Designing a minibinder against a yeast methionine sulfoxide reductase

This site on peptide-methionine (R)-S-oxide reductase from Saccharomycetaceae poses a problem of mixed chemistry. It is built largely from loops, where exposed leucine and methionine side chains lie close to histidines, arginines and open backbone. A binder has to cover the greasy parts while replacing the hydrogen bonds that the polar parts would otherwise make with water. Every structure and binding effect described here is computed, and none has been measured.

The target sequence is: MSRQLIRTLRVGSMCASKWNPQLSAEQLRVLRDRGTERPHTGTYLYNKSTGIYHCANCDVPLYSSSAKFDSGCGWPAFYQEVRPGALRYIRDSSLGMERVEIRCSACDGHLGHVFEGEGFAQRLGLPKDVRHCVNSCSLRFRGEGN

The starting binder, with 85 residues and four helices, is: NEEEENESEEEKKLRKKFFKEYQELVKKYNMMPPTKEEAKELLKIMKKLRKEGKEKEIIKEVRKRFNEGPDYSPEEVIEKFKKEQ

Each candidate is made from the best design so far, called the reference, and compared with it. Swaps always refer to the binder.

Candidate 1 combines N30V, E38D, A39G and L43V. Loop residue N30 touches target C73 and hydrogen bonds to target E118. In helix 2, E38 hydrogen bonds to target T36, while A39 and L43 graze target L95. The modelled interface deteriorates sharply, and no reliable pose remains. Valine cannot make the asparagine's side-chain bond and aspartate may fall short of T36, but the swaps cannot be judged separately.

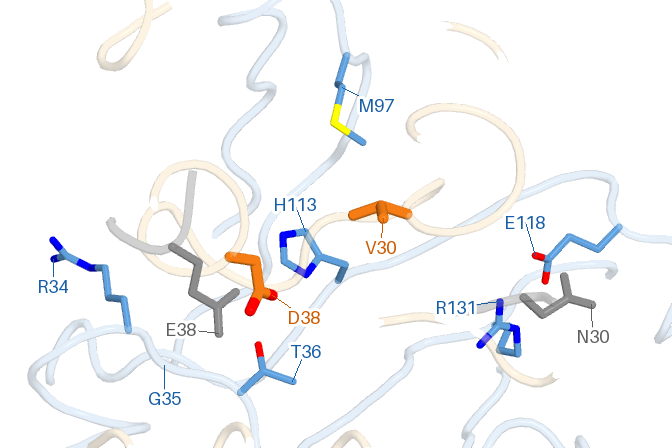
E38D and N30V, overlaid on the earlier pose near target G35, T36 and E118, with old side chains gray, new ones orange and target residues blue. Only one of the repeated predictions is pictured each time, with dashes for its possible hydrogen bonds; some don't hold up in repeat predictions, and the text doesn't count them.

Candidate 2 makes the single swap P34Q. This proline, in the loop before helix 2, rests against target M97, and its backbone hydrogen bonds to target R99. The variant is far less likely to bind, by the model, and cannot be placed with confidence. The ring probably both covers the methionine and holds the backbone in position, which flexible glutamine would do poorly.

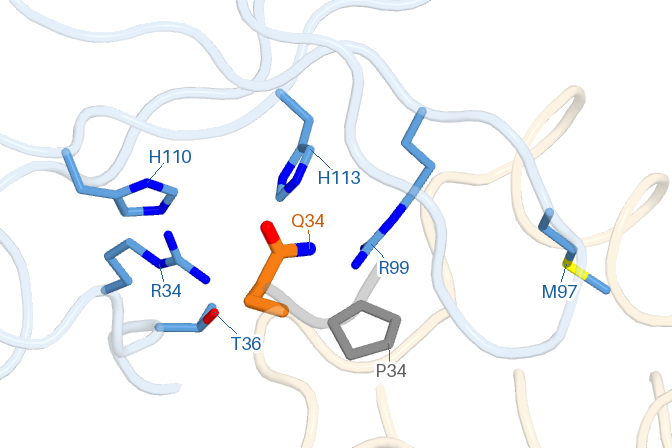
P34Q beside target M97 and R99.

Candidate 3 tries M32F in the same loop, where the methionine nestles among target T36, W75, G112, H113 and C133. The swap is predicted to impair binding severely, leaving no trustworthy pose. Both residues are hydrophobic, so shape is the likely issue: methionine can bend into a recess that a rigid ring may not fit.

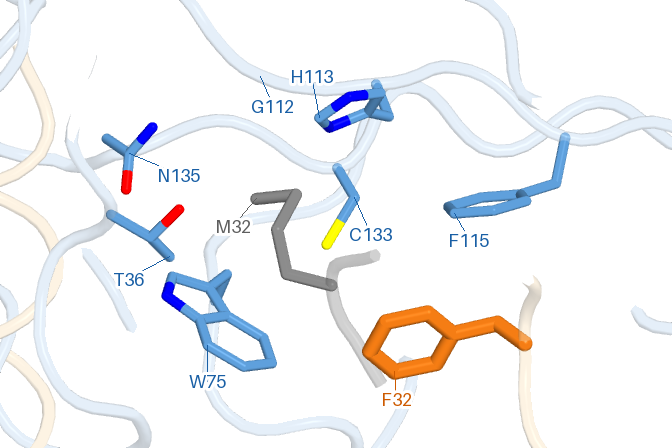
M32F, overlaid on the earlier pose among target T36, W75, H113 and C133.

Candidate 4 brings T35D, E37V, N67G and E75N. Binder T35 hydrogen bonds to the backbone of target R34 and touches target H110, binder E37 forms a salt bridge with that arginine, and the other two make no lasting contact. This is expected to be a much weaker binder, with no dependable pose. Disturbing both partners of R34 is a plausible cause, though glycine could also loosen helix 3.

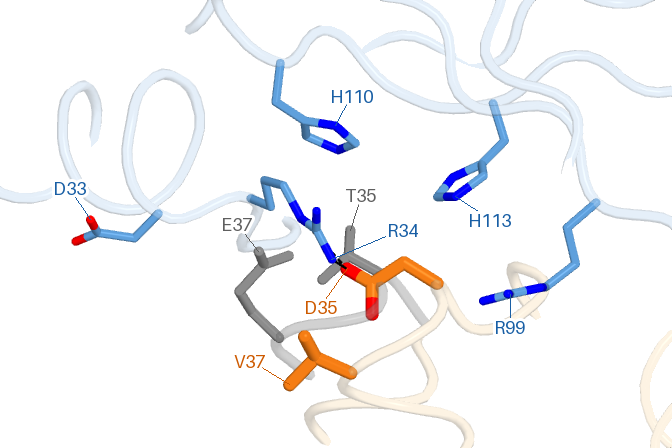
T35D and E37V near target R34 and H110.

Candidate 5 introduces P74E in helix 4, at a proline with no steady hold on the target. Predicted binding is essentially unchanged. The glutamate finds no partner either, and the reference stays.

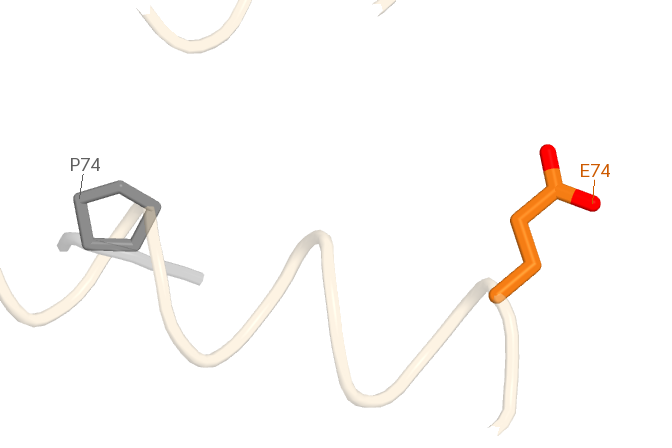
P74E, with the old binder overlaid on the new pose and no target residue close enough to draw.

Candidate 6 joins F19Y, T35S and P74F. In helix 1, F19 lies against target L95 and M97; T35 meets target R34 and H110, and P74 has no steady partner. The modelled interface deteriorates badly and the pose becomes uncertain. Adding a hydroxyl beside greasy residues or removing threonine's methyl could each be costly, but neither is tested alone.

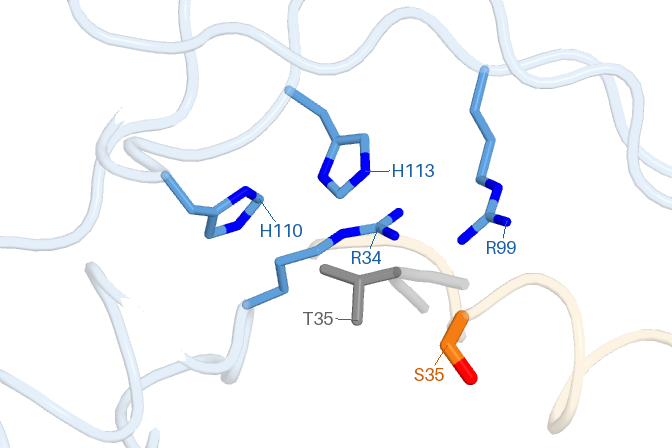
T35S near target R34 and H110.

Candidate 7 carries E37L, L43A and P74Q. Binder E37 pairs with target R34, L43 brushes target L95, and P74 makes no regular contact. By the model, binding is much less likely, and no convincing pose emerges. Leucine cannot keep the salt bridge, and alanine may leave helix 2 less well supported. The starting design remains the reference.

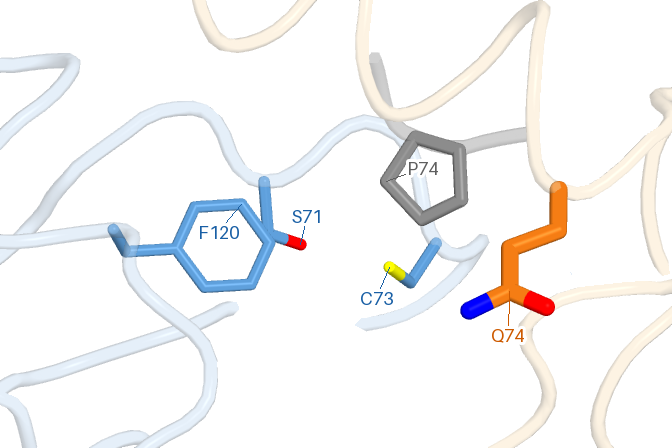
P74Q, overlaid on the earlier pose near target S71, C73 and F120.

Candidate 8 makes the conservative swap K64R in helix 3, where the lysine has no steady target contact. It is predicted to improve binding and becomes the reference. The arginine makes no steady contact either, so the interface offers no explanation; an effect on the binder's own fold is possible.

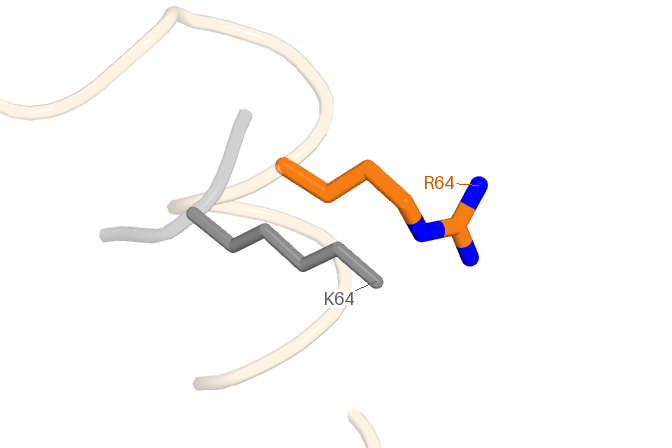
K64R, with no target residue close enough to draw.

Candidate 9 adds E4I in the N-terminal loop, F66A in helix 3 and Y72F in the loop after it. None of the old residues consistently touches the target. The modelled interface improves, and all three swaps are carried forward. I4 now leans on target L95, and F72 lightly meets target P39 and W75. Elsewhere, binder E2 reaches target S94 and L95 and binder F19 reaches target G96, while binder N30 loses a contact with target F120. Covering exposed leucine with isoleucine makes chemical sense, although the credit belongs to the set.

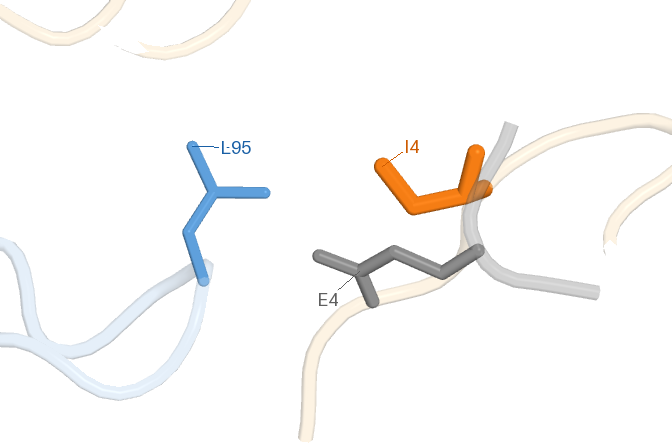
E4I beside target L95.

Candidate 10 combines I58L and N67E in helix 3 with P70E and S73T in the following loop. Only S73 has a steady contact, with target T36. The result is expected to be a stronger binder and takes over as the reference. T73 lies against target R38, the backbone of binder D71 hydrogen bonds to that arginine, and binder R15 bonds to the backbone of target L95. The recent contacts from E2, and from F19 to G96, disappear. The loop may be settling better against R38, though no single swap can be credited.

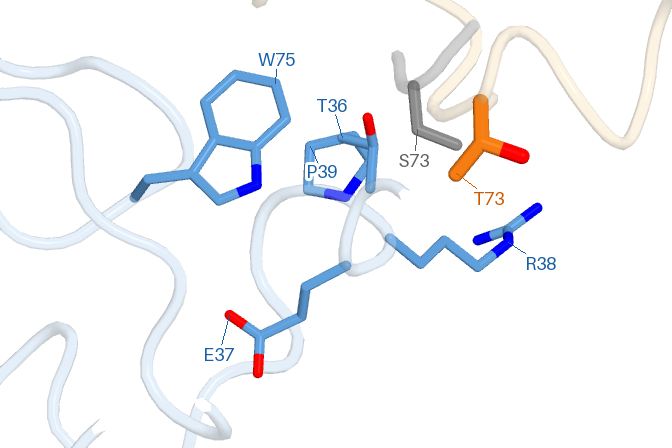
S73T near target T36, R38 and P39.

Candidate 11 tests Q23L, D71E, F72S and E75S. In helix 1, Q23 touches target M97 and hydrogen bonds to the backbone of target E98. D71 meets target R38 and P39, F72 grazes P39, and binder E75 now forms a salt bridge with target R29. Together the swaps are predicted to impair binding greatly, and the model finds no secure pose. Losing the glutamine's amide and remodelling the loop are both plausible causes.

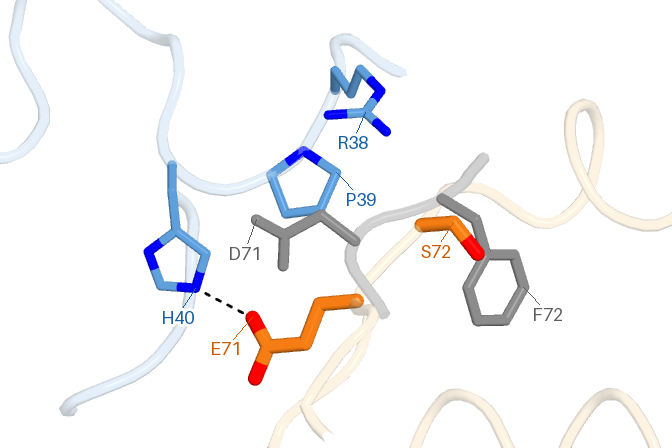
D71E and F72S near target R38, P39 and H40.

Candidate 12 makes N1Q at the binder's tip, which just brushes target S94. It is about as likely to bind, by the model, and is not kept. The faint contact vanishes, suggesting that it contributes little.

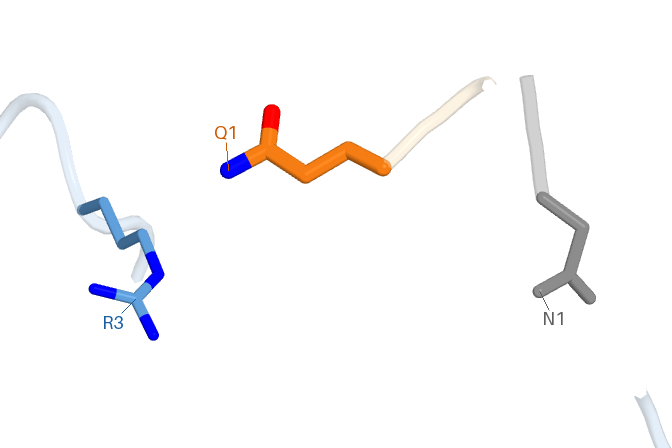
N1Q, with the old binder overlaid on the new pose near target R3.

Candidate 13 changes only the residue that skims target P39, with F72L. The modelled interface deteriorates greatly. Leucine makes no steady contact, binder R15 and T35 lose their hydrogen bonds to the target backbone, and T35 leaves target H110. New contacts from binder K36 to target D92 and binder T73 to target T36 do not compensate. Such distant effects suggest that the aromatic ring helps position the binder as a whole.

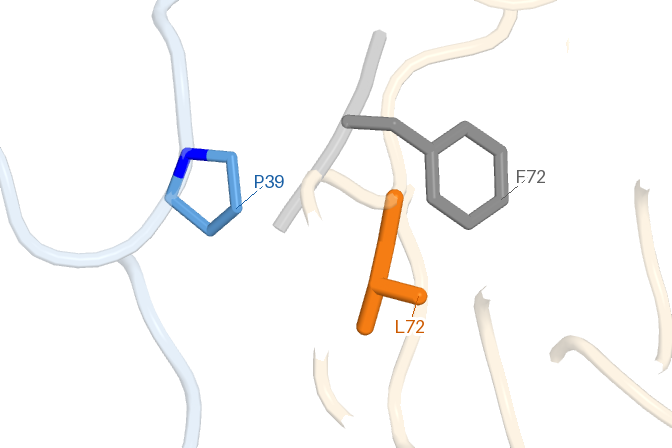
F72L beside target P39.

Candidate 14 applies E75Q to the helix 4 glutamate paired with target R29. The modelled interface is neither better nor worse to any real degree, so the reference stands. Glutamine only grazes the arginine, implying that this salt bridge is dispensable, perhaps because water competes for both charges.

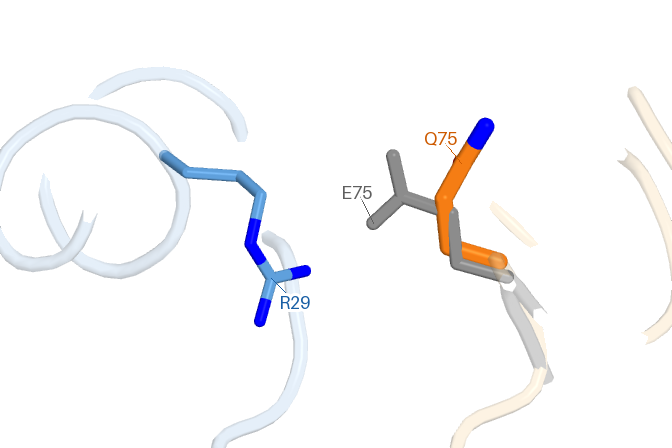
E75Q beside target R29.

Candidate 15 is D71M, at the aspartate that touches target P39 and bonds through its backbone to target R38. It is expected to be a far weaker binder. Methionine keeps both interactions, and binder K36 gains contact with target D92, so the contacts do not explain the loss. A short acidic side chain may help shape this loop beside the arginine.

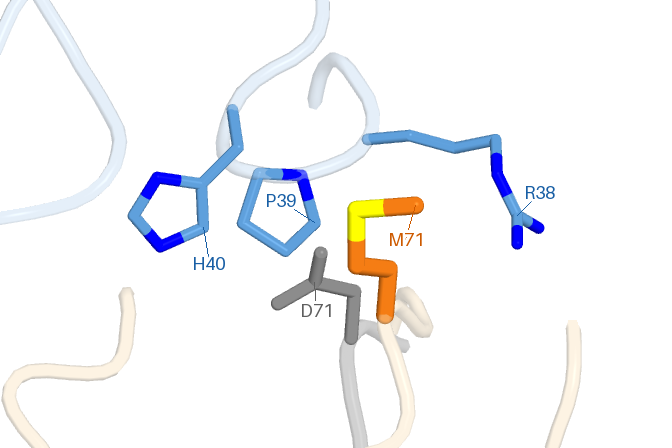
D71M near target R38, P39 and H40.

Candidate 16 groups F19Y, K56E and E75K. F19 covers target L95 and M97, K56 in helix 3 has no steady partner, and binder E75 pairs with target R29. The combination is predicted to impair binding heavily. Tyrosine keeps the same neighbours, but K75 loses the arginine, and the hydrogen bonds from binder R15, P34 and T35 all go, despite added contacts from binder P33 and K36. Lysine might repel R29, or the hydroxyl might shift helix 1. Both F19Y variants fare poorly, but neither isolates it.

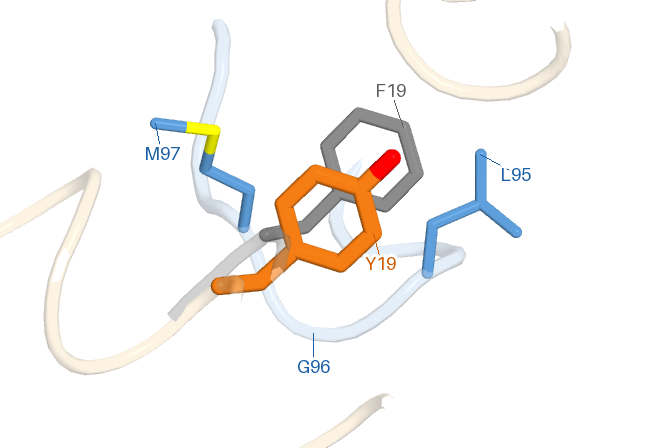
F19Y beside target L95, G96 and M97.

Candidate 17 consists of L43A, D71E and E76N. L43 grazes target L95, D71 meets target R38 and P39, and E76 in helix 4 forms a salt bridge with R38. The model finds this variant far less likely to bind. A43 loses its contact and N76 only skims R38, while binder M32 gains target G112. E71 forms its own salt bridge to R38, but the backbone bond and the P39 contact are gone. This hints that geometry matters beyond charge, with the other swaps as possible contributors.

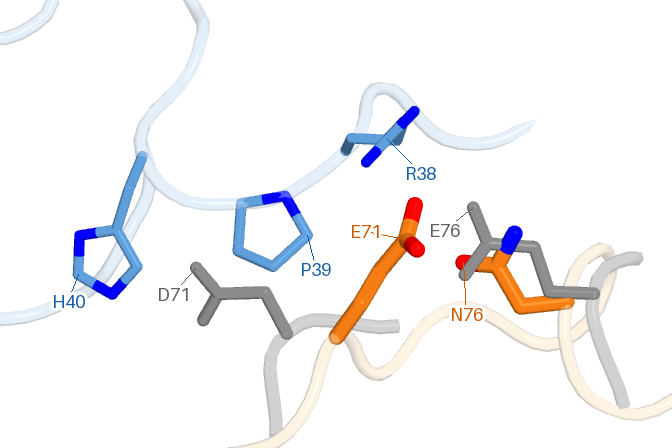
D71E and E76N near target R38, P39 and H40.

The best design overall is candidate 10, which carries E4I, I58L, K64R, F66A, N67E, P70E, Y72F and S73T. Its interface is confidently modelled, and it is expected to be a much stronger binder than the start.

Its sequence is: NEEIENESEEEKKLRKKFFKEYQELVKKYNMMPPTKEEAKELLKIMKKLRKEGKEKELIKEVRRRAEEGEDFTPEEVIEKFKKEQ

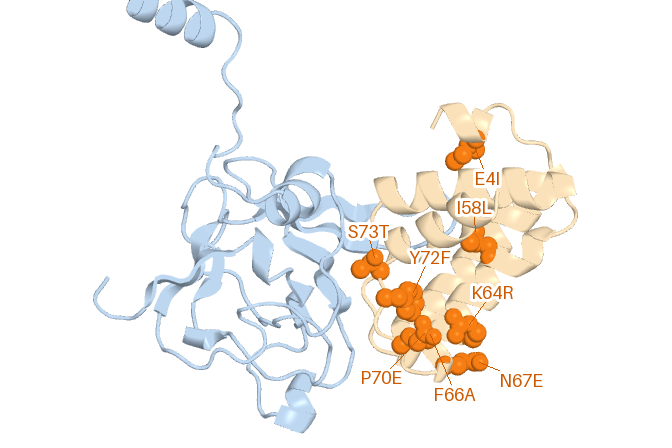
The final complex, with the target pale blue, the binder pale orange and side chains that differ from the start as orange spheres.

For this target, the predictions favor a binder with flexible methionine at 32, in the recess by target W75 and H113, and proline at 34, against target M97. They also favor short, acidic D71 and aromatic F72 beside target R38 and P39. Single swaps support all four choices. On the weaker evidence of grouped swaps, they favor hydrophobic I4 and F19 over target L95 and M97, hydrogen bonding from Q23, T35 and E38, and acidic E37 and E76 near target R34 and R38. Arginine is preferred to lysine at binder position 64 for reasons the contacts leave open, while positions 1, 74 and 75 tolerate the single swaps tried. The changes to avoid are a rigid ring at 32, loss of the ring at 34 or 72, and a longer side chain at 71.